# Fitting a minibinder to the RecA-dependent nuclease

The surface covered on the target, the recombination enhancement RecA-dependent nuclease, has three parts: the end of an early helix with its adjoining loop, a later helix ending in a glycine turn, and one face of the C-terminal helix. Acidic side chains lie among hydrophobic ones. A 91-residue minibinder meets this surface with its helices 3 and 4.

Target sequence: MATKAEKEWMNRVSEIGCIVCLNEYGEGSPAEMHHVNAHGMGLRSDNYSVIPLCPAHHRTGGHGVAVHAGKETWEKRFGYEIDLLEQVREILNA

Starting binder sequence: VTDEDFARLDPEPLSKEDVARLIRMFDELMAVESTSEIVQKLMAYAKKRMAELKAELAAKGGFDPSNPEHQRMVLRIKEALRAIYFQLKKQ

This is the structural model for those sequences.
């Protein structure tokens, strides 16, 4: 499953809180890990390609709010997944 | 920079006028002094993305509202600026 280093990375990502809430409201909220760019491989190596999303922006918020409820609309509203991933990496990595 | 400035940028796709407004907002926000680590990191991110946008626009002869990559580039800057704005409001 996830290595110790991967778990440590995901913990640091989680400490940011929801990246969408940070961008929209200035405050992160308790967040789940959303895997980005898992297409084709879908393996444990994807654990570094995670962005933090609160349940509403991840799964439960409906179309235009949750990424799982409509990725294209969500990305137009909140930013592309790959751009948000780079933002997370910049925040954590200096 | 105000809440209304961001509201004017909510409709997509962004126009050339919207991008000019975004650039003015960028200049205003980057001029603010802050000791906040999160603000400083968000500013660094925004500066990198703005430099990329300016290079792309110079290479392409200006902003093209129908170009999906141009829209992606301005959107990521807009979201970074919104985060900076809200962080600065918290003081």
């Amino acid at each position: 499953m996830a290595t110790k280093a991967e778990k440590e990375w995901m913990n640091r990502v989680s400490e940011i809180g929801c990246i969408v809430c940070l961008n929209e409201y200035g405050e992160g909220s308790p967040a789940e890990m959303h895997h980005v760019n898992a297409h084709g491989m879908g393996l444990r190596s994807d654990n570094y390609s995670v962005i933090p999303l609160c349940p509403a922006h991840h799964r439960t918020g409906g179309h235009g709010v949750a990424v799982h409820a409509g990725k294209e609309t969500w990305e137009k509203r909140f930013g592309y997944e790959i751009d948000l991933l780079e933002q997370v990496r910049e925040i954590l990595n200096a | 920079v105000t809440d209304e400035d961001f509201a004017r940028l909510d409709p997509e796709p962004l126009s050339k006028e919207d991008v000019a407004r975004l650039i003015r907002m960028f200049d205003e926000l980057m001029a603010v002094e802050s000791t906040s680590e999160i603000v400083q990191k968000l500013m660094a991110y925004a500066k990198k993305r703005m430099a990329e946008l300016k290079a792309e626009l110079a290479a392409k002869g200006g902003f093209d509202p129908s170009n999906p990559e141009h829209q992606r580039m301005v959107l990521r800057i807009k979201e970074a600026l919104r985060a900076i704005y809200f962080q600065l409001k918290k003081q």

All structures and changes in binding described here are computed predictions, not measurements. Each trial mutates the incumbent, meaning the best binder so far, and is compared with it.

## The two contact helices

Q: What does Y45R/R72N/Q87E do? Binder Y45 lies on the target's C-terminal helix and hydrogen-bonds to its D83 backbone. R72 forms a salt bridge with target D83, and binder Q87 hydrogen-bonds to the backbone of target G26.

A: The variant scores below the incumbent and cannot be placed reliably on the target. Losing an aromatic contact and a salt bridge together may be responsible, but no mutation is isolated.

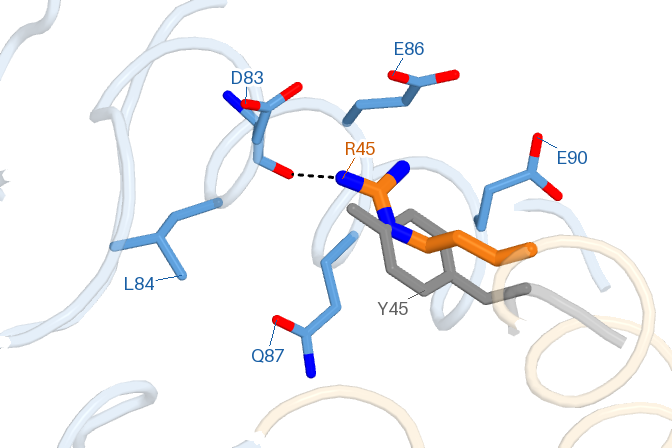
Y45R beside target D83, E86, Q87 and E90, with the old side chain gray, the new one orange and target residues blue. Throughout, dashed lines are the polar contacts of just the one model drawn; the text counts only contacts that most of the models share.

Q: How does E12V/R72L/R82E fare? Binder E12, in a loop, grazes target K76. R72 touches target Y80 and pairs with D83, while R82 pairs with target E24.

A: It is predicted to impair binding, and its contacts are uncertain. Leucine cannot form a salt bridge, and glutamate at 82 would probably repel target E24.

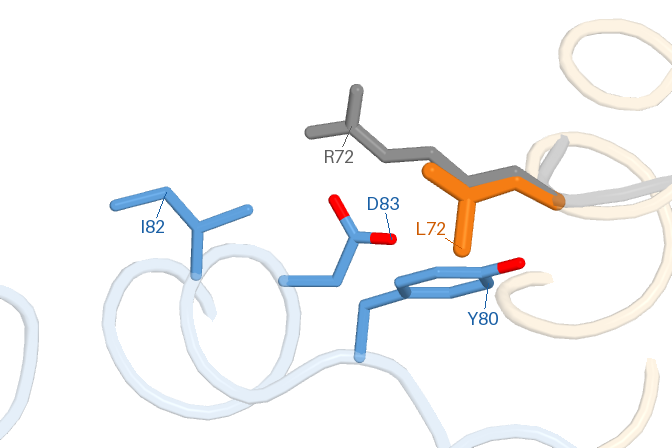
R72L, overlaid on the earlier pose, near target Y80, I82 and D83.

Q: What about K48M/R76W/F86L? Binder K48 and R76 form salt bridges with target E90 and D83 respectively, and F86 covers target E24, Y25 and G26.

A: This scores below the incumbent, with no dependable model of the complex. Two positive charges and a flat ring are removed, and any of these losses could matter.

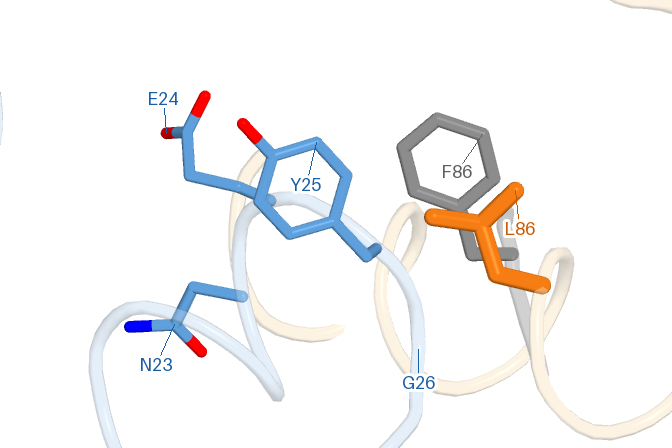
F86L beside target N23, E24, Y25 and G26.

Q: Where does Y45W/R72K/L75F land? Binder Y45 rests on target E86, Q87 and E90, R72 pairs with target D83, and L75 touches target K76 and G79.

A: Predicted binding is impaired, and the binder's placement is unclear. Each mutation preserves broad chemical character, which suggests that shape or reach matters at one or more of these positions.

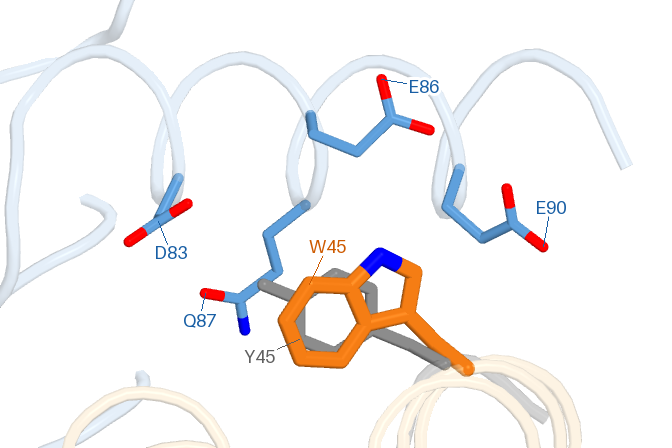
Y45W, superimposed on the earlier pose, with target D83, E86, Q87 and E90.

Q: What follows from E12F/K48I/R72N? Binder E12 only brushes target K76, whereas K48 and R72 pair with E90 and D83 on the target's C-terminal helix.

A: The trial scores below the incumbent and yields no trustworthy arrangement. A plausible cause is that neither isoleucine nor asparagine offers a charge to those acids.

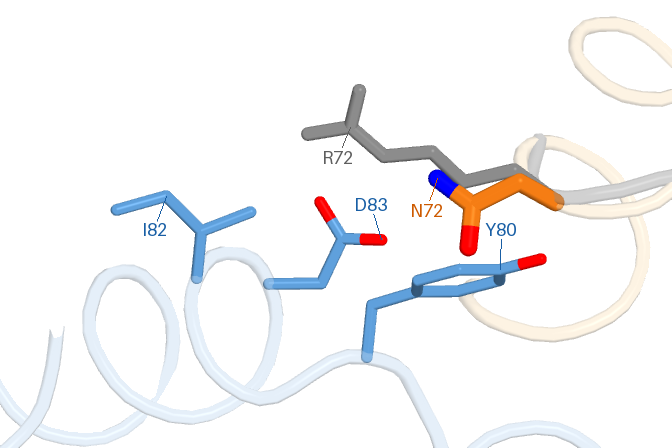
R72N, set on the earlier pose, beside target Y80, I82 and D83.

## The target's loops and acidic patches

Q: What does F86K do alone? The binder's phenylalanine lies across target E24, Y25 and G26, where the early helix becomes a loop.

A: It is predicted to impair binding, leaving the docking unresolved. Although lysine could in principle pair with target E24, a broad ring probably suits this stretch better than a flexible, charged chain.

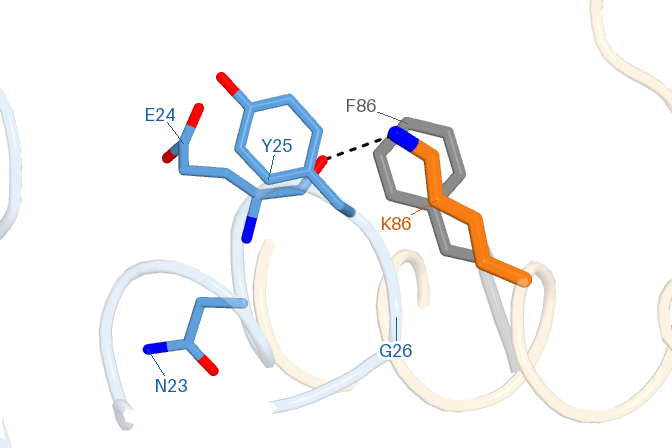
F86K near target N23, E24, Y25 and G26.

Q: And K48R/R82S/A83V? Binder K48 pairs with target E90 and R82 with target E24, while A83 sits at the edge of contact with target L22 and N23.

A: The combination scores below the incumbent, without a reliable pose. Serine gives up a salt bridge and branched valine may crowd the target helix, but neither effect can be separated from that of K48R.

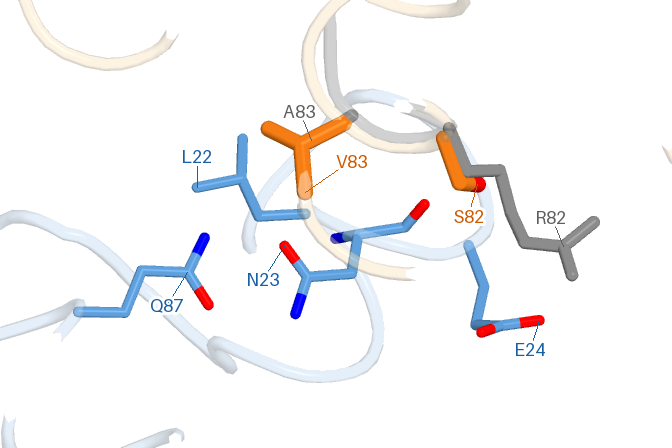
A83V and R82S, overlaid on the earlier pose, with target L22, N23, E24 and Q87.

Q: What happens with R72K by itself? The binder's arginine lies against target Y80 and forms a salt bridge with target D83.

A: Binding is predicted to be impaired, and the new contacts cannot be assigned. Because the charge is retained, the likely difference is arginine's longer reach and flat guanidinium group, which can engage a carboxylate while resting against a ring.

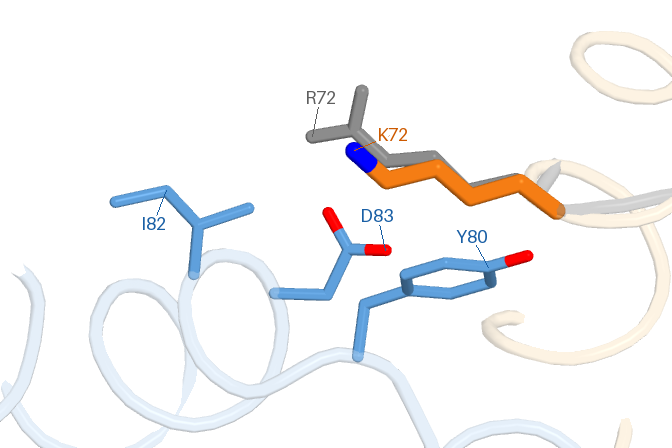
R72K, placed on the earlier pose, near target Y80, I82 and D83.

Q: How does L75M compare? This leucine on binder helix 4 touches target K76 and G79 at the glycine turn.

A: It scores below the incumbent, and the complex is poorly defined. Methionine is longer and more flexible but still hydrophobic, so there is no evident structural explanation.

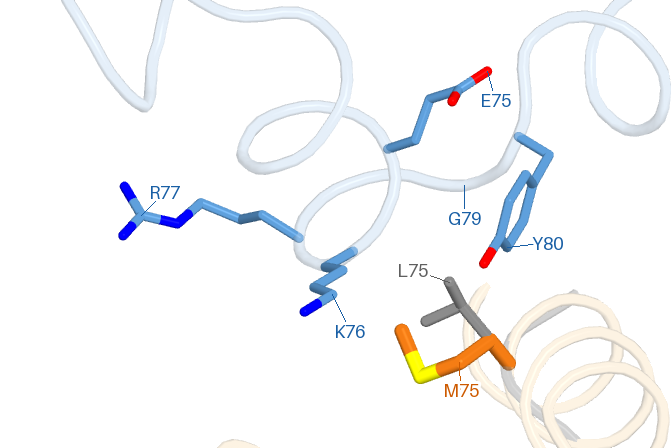
L75M, superimposed on the earlier pose, beside target K76, R77, G79 and Y80.

Q: What comes of L42E/Y45E/F86Y? Binder L42 touches target I91, Y45 lies along the same target helix, and F86 covers target E24 through G26.

A: The set is predicted to impair binding and has no settled placement. Two new carboxylates near target E86 and E90 would probably bring repulsion while removing hydrophobic contact. The share of F86Y is unknown.

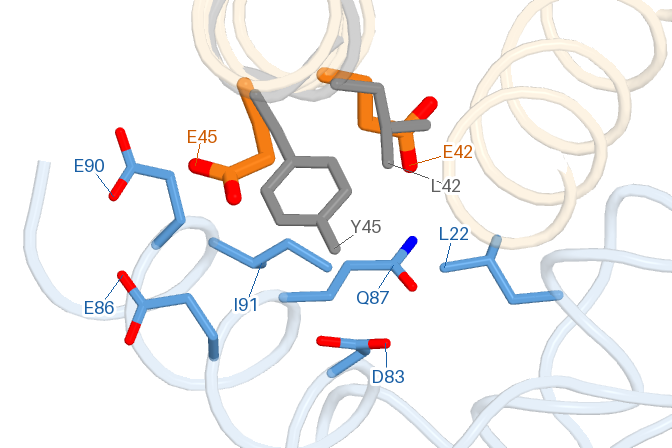
Y45E and L42E, set on the earlier pose, with target E86, Q87, E90 and I91.

## Along binder helix 4

Q: What does E12D/L75M/F86Y do? In the starting design, still the incumbent, E12 grazes target K76, L75 touches target K76 and G79, and F86 covers target E24 through G26.

A: It scores far above the incumbent, and all three mutations are carried forward. M75 lies along target R77, F78 and G79, Y86 keeps the old ring's partners, and D12 still only brushes target K76. Binder L42 also gains contact with target Q87.

Methionine may follow the turn more closely, and tyrosine keeps a ring while adding a hydroxyl suited to a polar edge. Yet L75M alone scores below the starting design, so the credit stays with the combination.

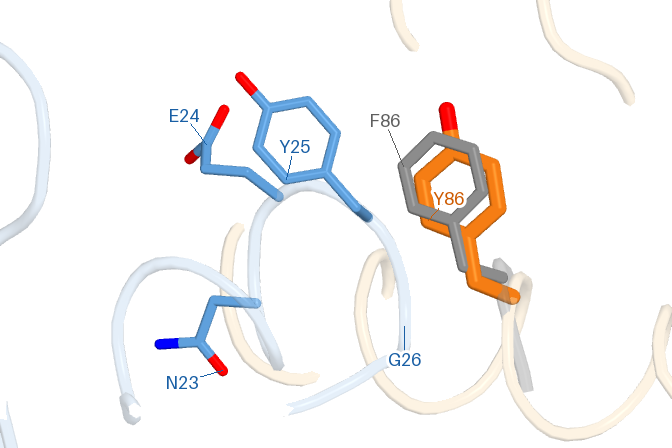
F86Y beside target N23, E24, Y25 and G26.

Q: How does R76H/E79L/A83H fare? Binder R76 pairs with target D83, E79 touches target N23 near the like-charged E24, and A83 now rests on target L22.

A: It is predicted to impair binding greatly, and no dependable pose emerges. Any relief of repulsion at 79 may be outweighed by the loss of R76's charge or by histidine's bulk at 83.

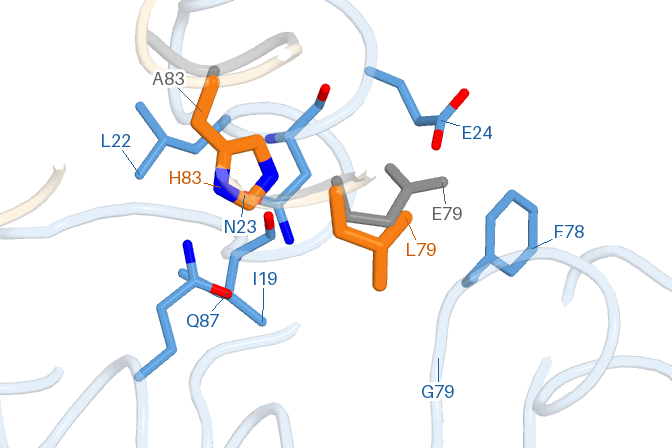
A83H and E79L, overlaid on the earlier pose, with target L22, N23, E24 and F78.

Q: What about R82K? The binder's arginine presses against target N23 and E24, forming a salt bridge with the latter.

A: This is predicted to improve binding greatly, and the variant becomes the incumbent. K82 keeps the salt bridge but sheds the packing. Binder A44 gains contact with target E90 and binder E79 with target F78, while A83 leaves target L22. The slimmer lysine may let both helices settle differently while preserving the charge pair.

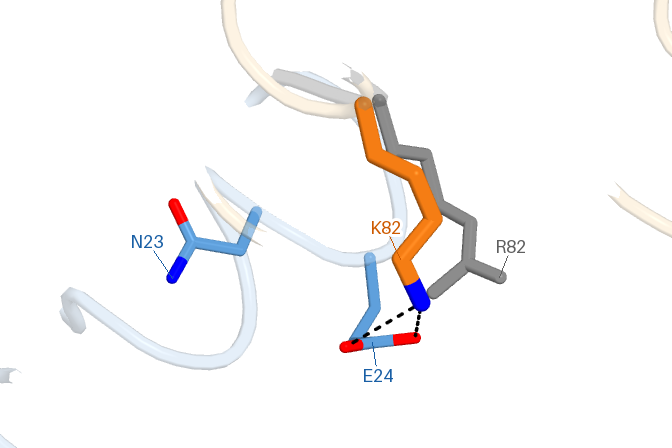
R82K next to target N23 and E24.

Q: Where does R72Q land? Binder R72 still touches target Y80 and pairs with target D83.

A: It scores far below the incumbent, with its position on the target uncertain. Glutamine can hydrogen-bond but is neutral. Together with R72K, this suggests that the site needs both the charge and the shape of arginine.

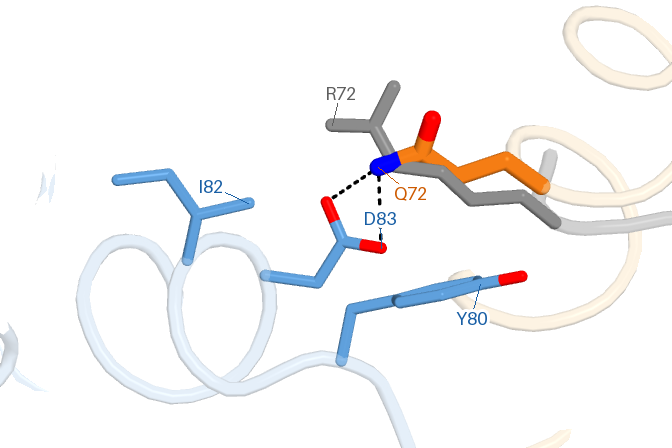
R72Q near target Y80, I82 and D83.

Q: What does Q87L do? The binder's glutamine hydrogen-bonds to the backbone of target G26.

A: It scores about level with the incumbent and is not kept. L87 touches target L22 and G26, binder A83 regains target L22, and binder A44 loses target E90. New hydrophobic contact may roughly repay the lost hydrogen bond.

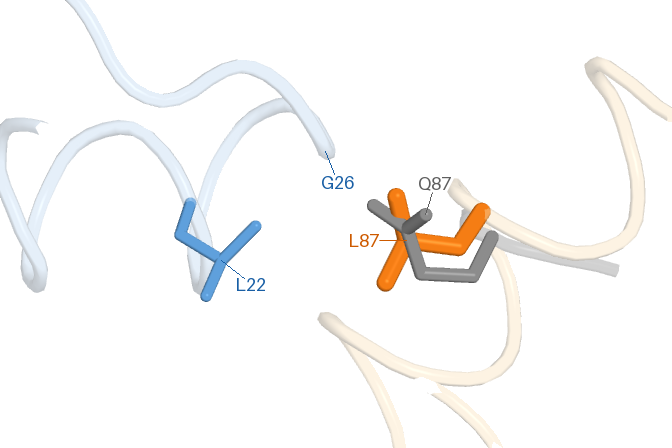
Q87L beside target L22 and G26.

Q: And A83G? In the incumbent, this small binder side chain rests against target N23.

A: The mutation is predicted to impair binding. G83 makes a backbone-to-backbone hydrogen bond with target N23, while binder I38 and K82 gain packing against target I91 and E24 respectively. These gains do not explain the outcome, but glycine's flexibility may destabilize helix 4.

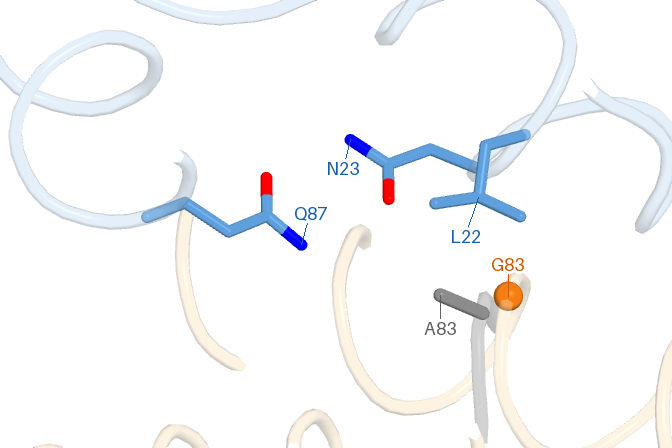
A83G with target L22, N23 and Q87.

Q: How does Q87R compare? Binder Q87 still holds its hydrogen bond to the backbone of target G26.

A: The variant scores far below the incumbent. R87 bonds instead to the backbone of target E15 and I16. Binder L42, A44 and R72 lose their packing against target Q87, E90 and D83 respectively. Reaching the new partners seems to shift the binder away from the C-terminal helix.

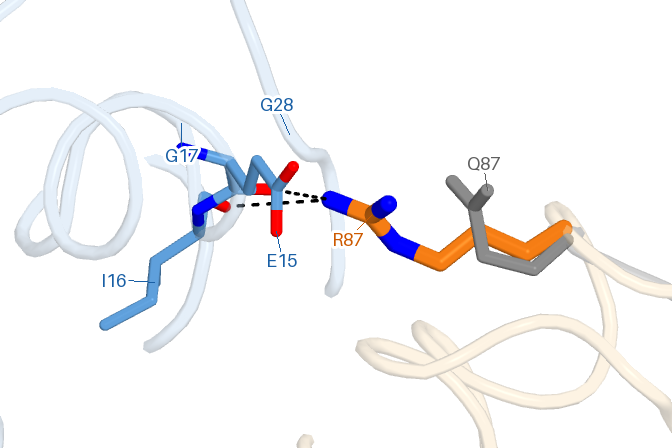
Q87R, with the old binder overlaid on the new pose, near target E15, I16, G17 and G28.

## Binder helix 3 and the target's C-terminal helix

Q: What follows from Y45F? The binder's tyrosine lies on target E86, Q87 and E90 and hydrogen-bonds to the backbone of target D83.

A: Predicted binding is essentially unchanged, and the incumbent stays. F45 keeps the ring contacts without the hydrogen bond, and binder I38 loses touch with target L22. The ring therefore appears to matter more than the hydroxyl.

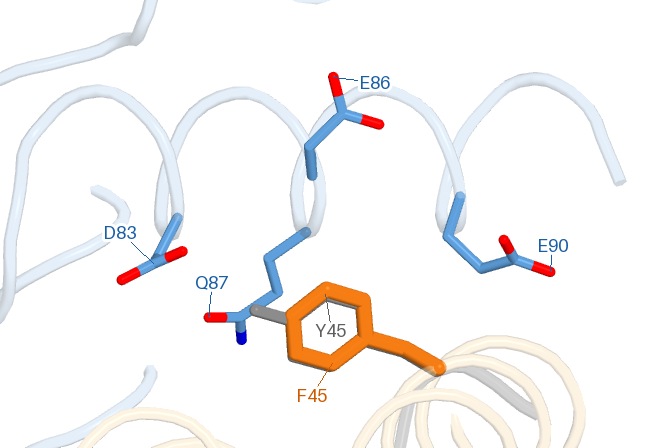
Y45F beside target D83, E86, Q87 and E90.

Q: What does L42E/A44M/K48E do? Binder L42 touches target Q87 and I91, A44 touches target E90, and K48 forms a salt bridge with that same glutamate.

A: It is predicted to impair binding severely, and its contacts cannot be trusted. A charge against hydrophobic target I91 and a like charge facing target E90 are both plausible causes, as is the added bulk at 44.

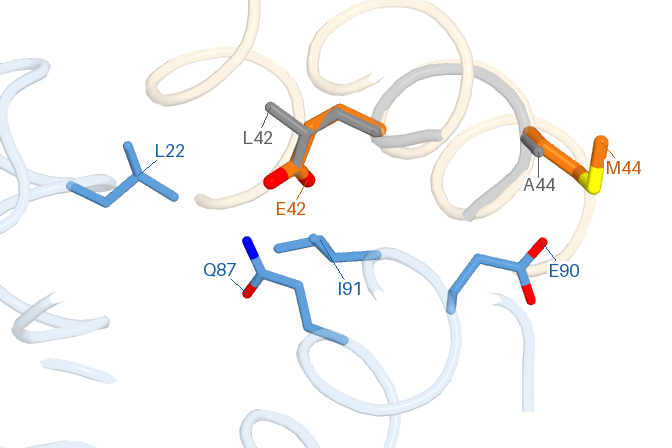
L42E and A44M, placed on the earlier pose, with target L22, Q87, E90 and I91.

## The whole interface

The best design carries E12D/L75M/R82K/F86Y. It scores far above the starting design, and its interface is predicted with confidence.

Final binder sequence: VTDEDFARLDPDPLSKEDVARLIRMFDELMAVESTSEIVQKLMAYAKKRMAELKAELAAKGGFDPSNPEHQRMVMRIKEALKAIYYQLKKQ

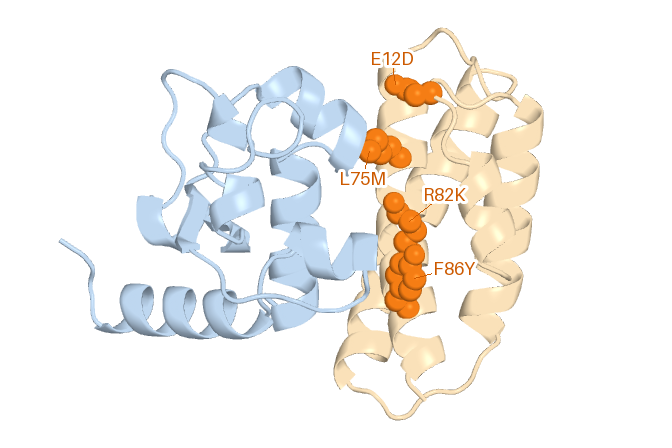
The final complex, with the target pale blue, the binder pale orange and side chains that differ from the start as orange spheres.

The predictions favor positive charges matched individually to the target's acids. Binder R72 and R76 meet target D83, K48 meets target E90, and K82 meets target E24. Arginine and lysine are not interchangeable: single mutations favor arginine at 72 and lysine at 82. The evidence for positions 48 and 76 is weaker, because they change only alongside others.

Around these charges, the predictions favor an aromatic ring at binder 45, either tyrosine or phenylalanine, and another at 86 over target E24 through G26. Hydrophobic L42 covers target I91, and alanine suits position 83. M75 and Y86 are favored as part of a set with D12, and binder position 87 accepts glutamine or leucine.

The changes to avoid, by these predictions, are replacing R72 and introducing glycine at 83, lysine at 86 or arginine at 87. Combined mutations also argue, less directly, against acids on the contact face of helix 3 or at 82, and against bulky side chains at 83.